The starting design is a 93-residue minibinder against the HTH-type transcriptional regulator SinR, modelled with its first and third helices and a loop resting against the target.

Target sequence: MANRIKLYRTMLGLSQHELAEKVGVTRATINSIENGKTIPSLKLANDIAVVLGRSINDVFHTLN

Starting design: MKNYSKKELKAIQRLMNPMDKLGDKLYDANKIKDPKKRKGGPIAEALKQLAKILEALKDAPPELREGYRKMKKRLKENPMYRIAFEDLREADQ

Folding the sequences together gives this model.
């Protein structure tokens, strides 16, 4: 699962803990999603994209 | 995807891991009550990551430098980091 969460989060200076807090999940969940180990629900994926100021397609660059 | 120069892309890539390590070390340090244990352990490691971040920022696009400035403000105000961030600031002086 390819995504650009770490890229865009880094550009905003956000830690994994801060992103997790903003979207209501654990830091471990954010880390698992960033590394492609967990597929987020559509709602969670959208919430992440909103925090990052990007479209969902831009952040979650998978065909799939 | 934004069109960043090769130099800017390299700076962004150089920031990713140090930013994560800095956040992790500050989060861990903030839970330690004894200031000497904080400063001799995770704050010392956080300083190493901060140095890597500051060097990479020299080549970074303006939005990364602005993101870093906003991060510093948030860490100062965020209870998960505030105590450790003050220790880091003092150590960096």
């Amino acid at each position: 699962m390819a995504n650009r969460i770490k890229l865009y989060r880094t550009m905003l200076g956000l830690s994994q803990h801060e992103l997790a807090e903003k979207v209501g999940v654990t830091r471990a969940t954010i880390n698992s999603i960033e590394n492609g180990k967990t597929i987020p629900s559509l709602k969670l994926a959208n919430d992440i994209a909103v925090v990052l100021g990007r479209s969902i397609n831009d952040v979650f660059h998978t065909l799939n | 995807m934004k069109n960043y120069s090769k130099k800017e892309l390299k700076a962004i890539q150089r920031l990713m891991n140090p930013m994560d390590k800095l956040g992790d070390k500050l989060y861990d340090a903030n839970k330690i009550k004894d200031p000497k244990k904080r400063k001799g352990g995770p704050i010392a490691e956080a300083l190493k990551q901060l140095a890597k971040i500051l060097e990479a920022l020299k080549d970074a696009p303006p939005e990364l430098r602005e993101g870093y400035r906003k991060m510093k403000k948030r860490l100062k105000e965020n209870p998960m980091y505030r105590i450790a961030f003050e220790d880091l600031r003092e150590a960096d002086q």

On binder helix 1, M16 lies against target K6, L7 and T10, while D20 forms salt bridges with target K6 and R9. Helix 3 covers target M11, G13 and L14, and the binder's loop residues M80 and Y81 reach target S15, H17 and E18. All structures and binding outcomes here are computed predictions, not measurements.

## Candidate 1: N78Y

Predicted binding with N78Y worsens. The binder's loop asparagine only grazes target E18 and E21, and with tyrosine the model finds no reliable placement for the binder. The ring may be too bulky for this acidic edge, and N78 stays.

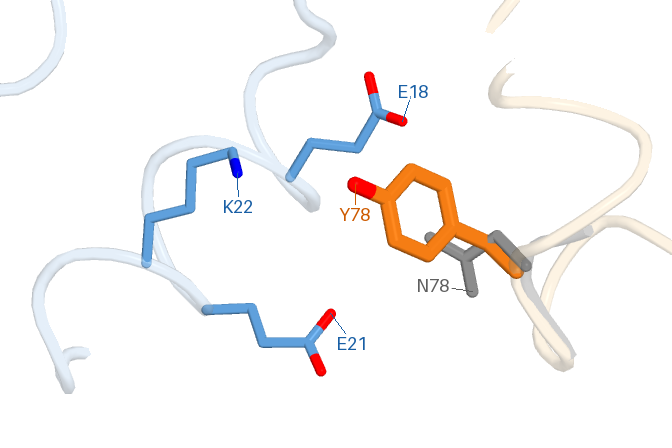
N78Y laid onto the earlier pose near target E18, E21 and K22, with the old side chain gray, the new one orange and target residues blue. These views use one predicted model apiece and draw its polar contacts as dashes; the text counts only contacts that most of the models share.

## Candidate 2: Y27T

The computed affinity of the Y27T variant, set against the running best, comes out behind. Y27 on helix 1 leans against target H17, whereas the threonine variant has no dependable pose. A short side chain probably cannot replace the ring's broad contact, so Y27 stays.

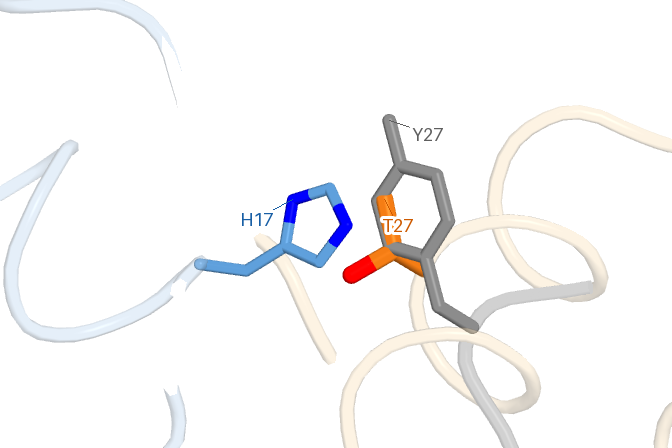
Y27T beside target H17.

## Candidate 3: G23S

In the G23S variant, the modelled bond with the target is stronger than in the running best. Glycine on helix 1 has no lasting contact, while serine brushes target S15. Binder M19 shifts from target G13 to T10, and binder K70 and R74 gain nonpolar contact with target L12 and E18, respectively. Serine may steady the helix or adjust how it sits. G23S is carried forward.

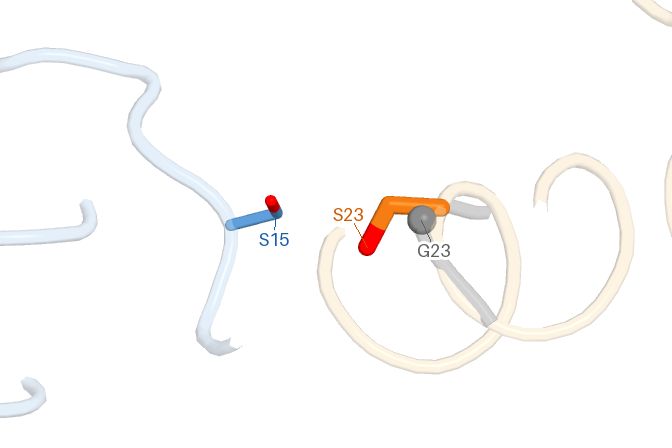
G23S beside target S15.

## Candidate 4: M71F+R74A

M71F+R74A makes predicted binding much stronger. On helix 3, phenylalanine takes over methionine's contact with target G13, where the absence of a side chain may leave backbone for a flat ring to cover. Alanine gives up arginine's hydrogen bond to the target L12 backbone and its contact with L14, and only skims E18. Binder D24 also loses its salt bridge to target R27. The contacts do not explain so large a gain, and neither change is isolated. Both are kept.

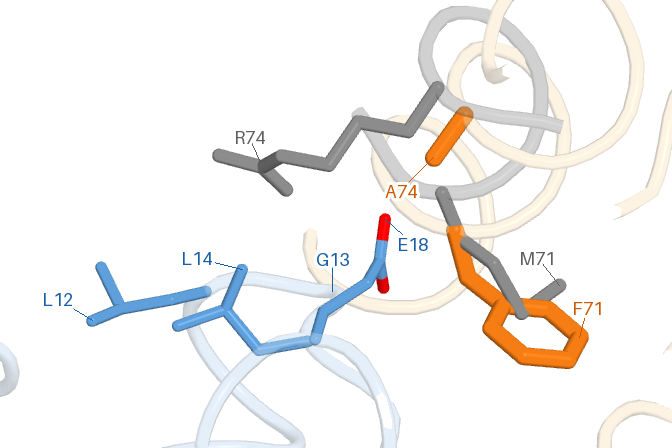
M71F+R74A with target L12, G13, L14 and E18.

## Candidate 5: P18A+L50R+A74R

P18A+L50R+A74R on the target is a predicted improvement. Binder positions 18 and 50, on helices 1 and 2, make no lasting target contact before or after. The restored arginine lies along target L14 and E18, despite the like charge of target K22 nearby. Binder D20 and L64 gain contact with target Q16 and L7, respectively, while binder Y4 leaves target M11. The benefit could come from the arginine or from indirect effects on the fold. All three changes join the running best.

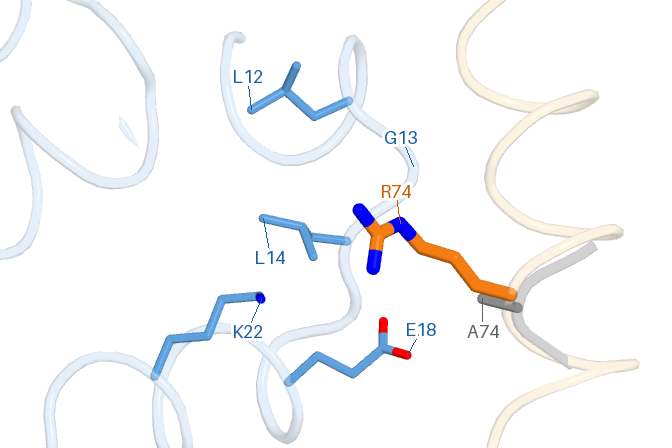
A74R with target L14, E18 and K22.

## Candidate 6: S23T+R74F

All told, the S23T+R74F variant is expected to bind the target far more weakly. S23 sits by target S15 and R74 along target L14 and E18, but the variant cannot be placed reliably. Branched threonine may crowd its site, or phenylalanine may suit the acidic neighbor poorly. Neither is kept.

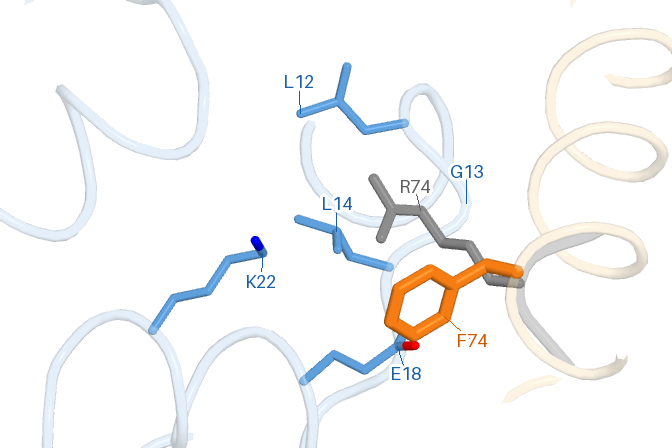
R74F laid onto the earlier pose near target L14, E18 and K22.

## Candidate 7: M16K+K70V

Modelled binding with M16K+K70V worsens sharply. M16 nestles among target K6, L7 and T10, and K70 on helix 3 meets target L12. With both replaced, no convincing complex emerges. Lysine would bring positive charge beside target K6, and valine may be too short for its contact. The pair is dropped.

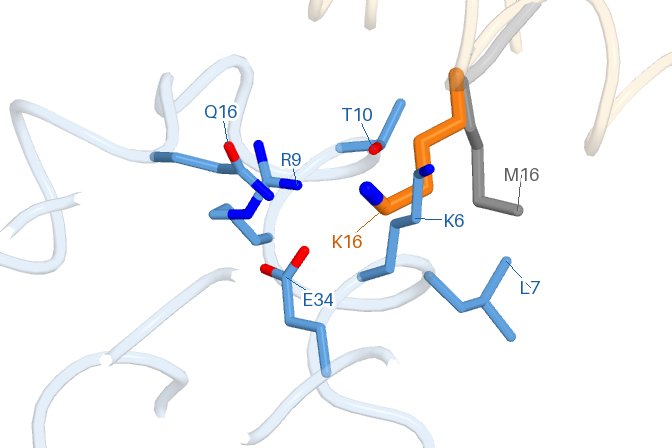
M16K laid onto the earlier pose near target K6, L7, R9 and T10.

## Candidate 8: M1Q+D20L

The predicted affinity of the M1Q+D20L variant comes out far behind the running best. Binder M1, at the chain's tip, touches target R4, and D20 pairs with target K6 and R9. The variant's pose is uncertain, plausibly because leucine cannot form those salt bridges. Both changes are set aside.

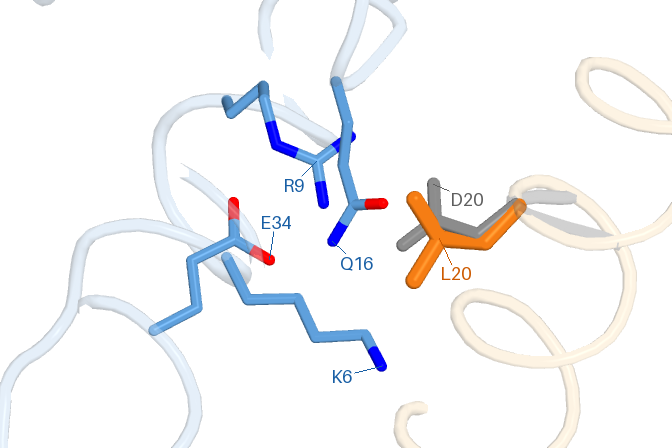
D20L laid onto the earlier pose near target K6, R9, Q16 and E34.

## Candidate 9: M80K

In the M80K variant, the computed bond with the target is about as strong as in the running best. This loop position trades contact with target H17 for a salt bridge to target E21, while binder R74 stops resting against target E18. Gains and losses seem to cancel, and M80 stays.

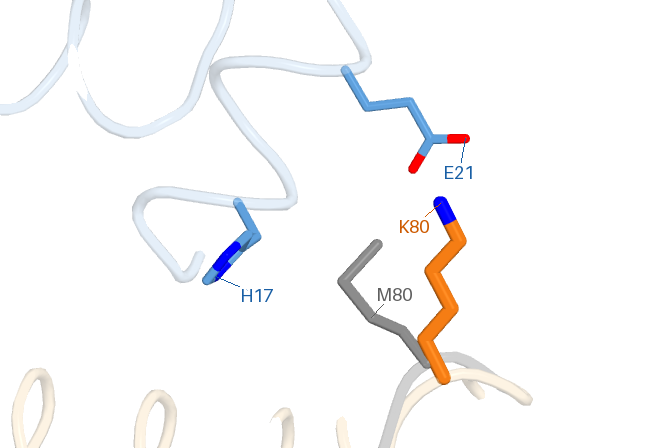
M80K with target H17 and E21.

## Candidate 10: N17H

N17H makes predicted binding essentially no different. Asparagine on helix 1 hydrogen-bonds to target K6, which histidine only grazes. That bond therefore appears dispensable, although the running best keeps N17.

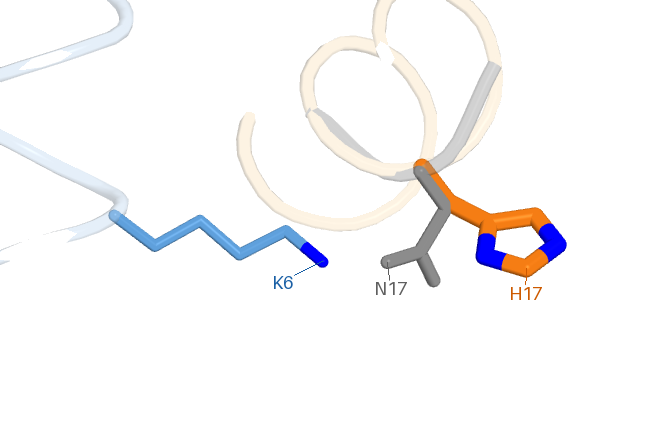
N17H beside target K6.

## Candidate 11: Q13I+D20E

Q13I+D20E on the target is a predicted impairment. On helix 1, isoleucine loses glutamine's faint contact with target K6. The longer glutamate keeps the salt bridge to target R9, exchanges K6 for R27 and hydrogen-bonds to the Q16 backbone. Reach may matter as well as charge, though Q13I could share the cost. Neither is kept.

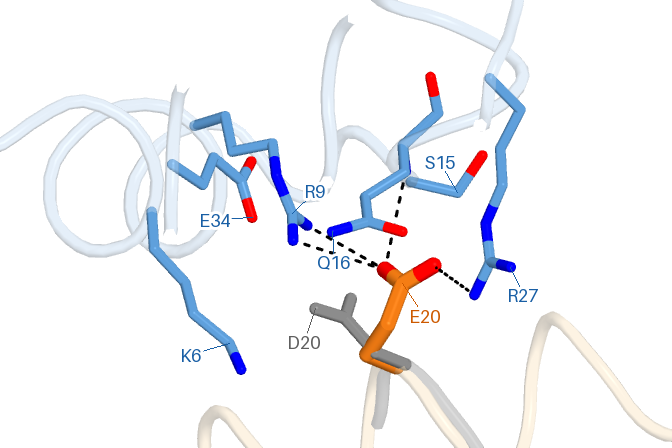
D20E with target K6, R9, Q16 and R27.

## Candidate 12: M16Q+F71E

All told, the M16Q+F71E variant is modelled to bind the target much more weakly. Glutamine still meets target K6 and T10 but loses L7, glutamate remains against target G13, and binder D20 loses contact with target Q16. Both changes put polar groups in place of hydrophobic ones, probably making burial more costly. The running best stands.

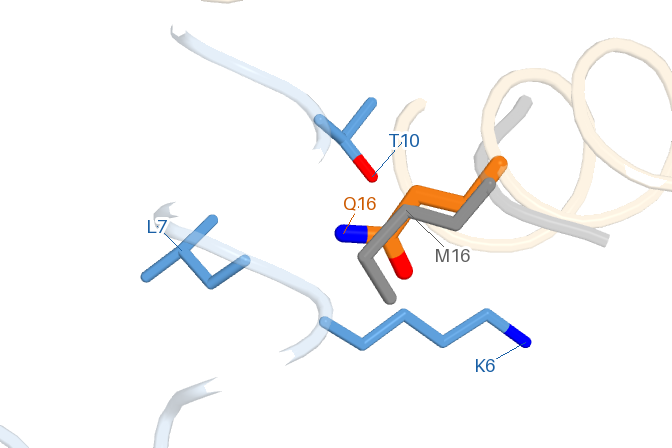
M16Q with target K6, L7 and T10.

## Candidate 13: M1Q

Predicted binding with M1Q holds about level. Glutamine lets go of target R4 at little apparent cost, which points to D20L as the damaging change in candidate 8. M1 is retained.

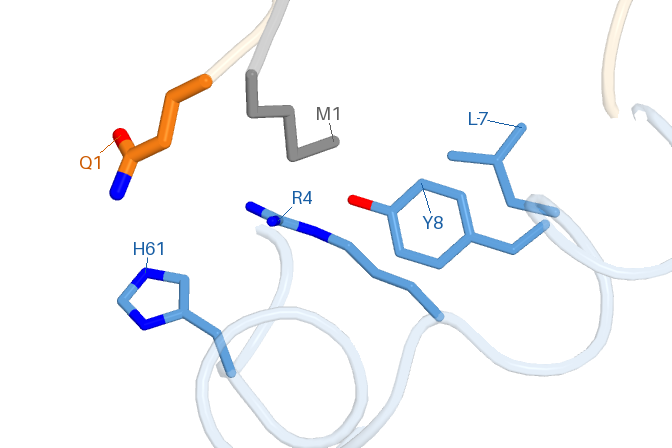
M1Q near target R4, L7, Y8 and H61.

## Candidate 14: N17Q+D24V+E63S

Set against the running best, the computed affinity of the N17Q+D24V+E63S variant comes out far behind. Beforehand, N17 bonds to target K6, D24 skims target H17 and R27, and E63 on helix 3 lies against target M11. The variant has no trustworthy pose, leaving the cause unresolved, though removing two acidic groups may upset the charge match. None is kept.

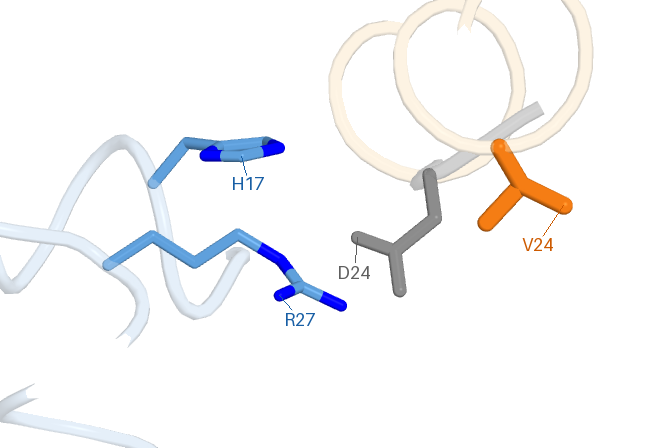
D24V near target H17 and R27.

## Candidate 15: N17Q+Y27Q

In the N17Q+Y27Q variant, the predicted bond with the target is weaker than in the running best. Binder Q17 loses the hydrogen bond to target K6, while Q27 keeps contact with target H17 and adds a hydrogen bond to it. Binder D20 and Y81 lose contact with target Q16 and E18, respectively. As with Y27T, the missing ring may matter, but N17Q is not ruled out. Both are dropped.

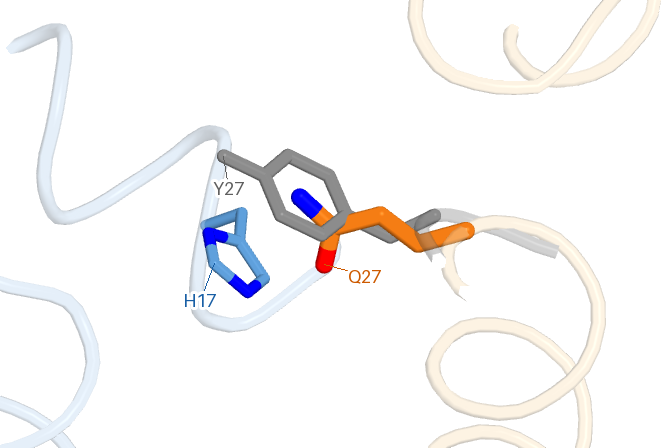
Y27Q beside target H17.

## Candidate 16: E63L+K70R+Y81R

E63L+K70R+Y81R makes expected binding far weaker. E63 and K70 rest against target M11 and L12, and Y81 hydrogen-bonds to target S15 while covering E18. The altered binder finds no clear seat. Losing the tyrosine is one plausible cause, but the three effects cannot be separated. None is carried forward.

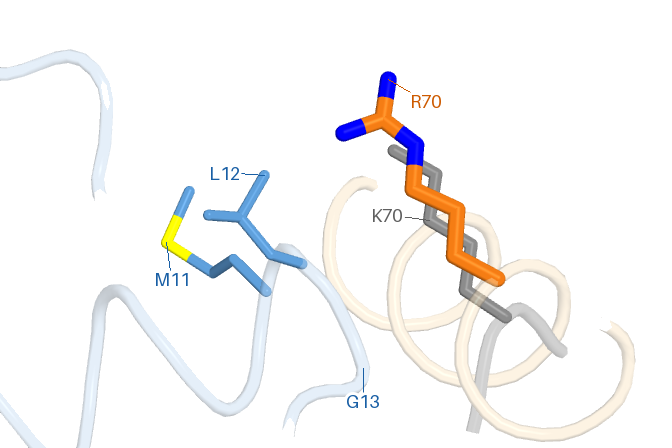
K70R near target M11, L12 and G13.

## Candidate 17: M16Q+D20Y+Y27L

M16Q+D20Y+Y27L on the target is a large predicted impairment. It removes the methionine against target L7, the charge paired with target K6 and R9, and the ring against target H17, and no credible pose results. Any of these losses could contribute, and the running best is unchanged.

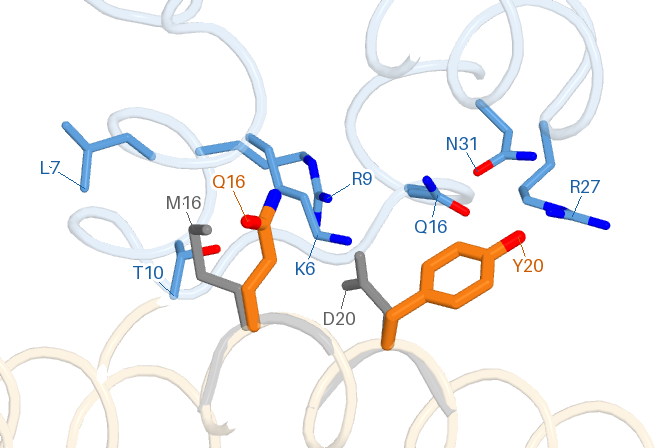
M16Q+D20Y laid onto the earlier pose near target K6, L7, R9, T10 and Q16.

## The final design

The best design overall is candidate 5, which differs from the start by P18A+G23S+L50R+M71F. Its interface is modelled with confidence, and its predicted binding is far stronger than the starting design's.

Final sequence: MKNYSKKELKAIQRLMNAMDKLSDKLYDANKIKDPKKRKGGPIAEALKQRAKILEALKDAPPELREGYRKFKKRLKENPMYRIAFEDLREADQ

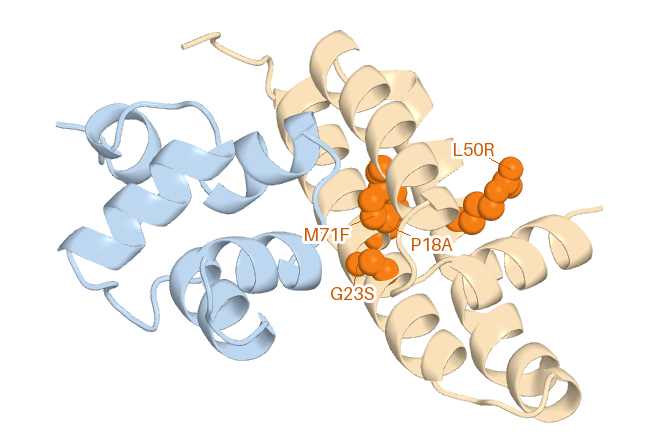
The final complex, with the target pale blue, the binder pale orange and side chains that differ from the start as orange spheres.

On binder helix 1, the predictions favor a hydrophobic M16 against target L7 and T10, a short acidic D20 for target K6 and R9, a small serine at 23, and an aromatic Y27 against target H17. Further along, they favor a binder with F71 over target G13, R74 along target L14 and E18, and Y81 bonded to target S15. The evidence for these last three and for M16 comes only from combined changes.

Binder positions 1, 17 and 80 each tolerate the single change tried there. The predictions argue against tyrosine at 78 and threonine at 27, and against combinations that make 16 or 71 polar or replace the aspartate at 20.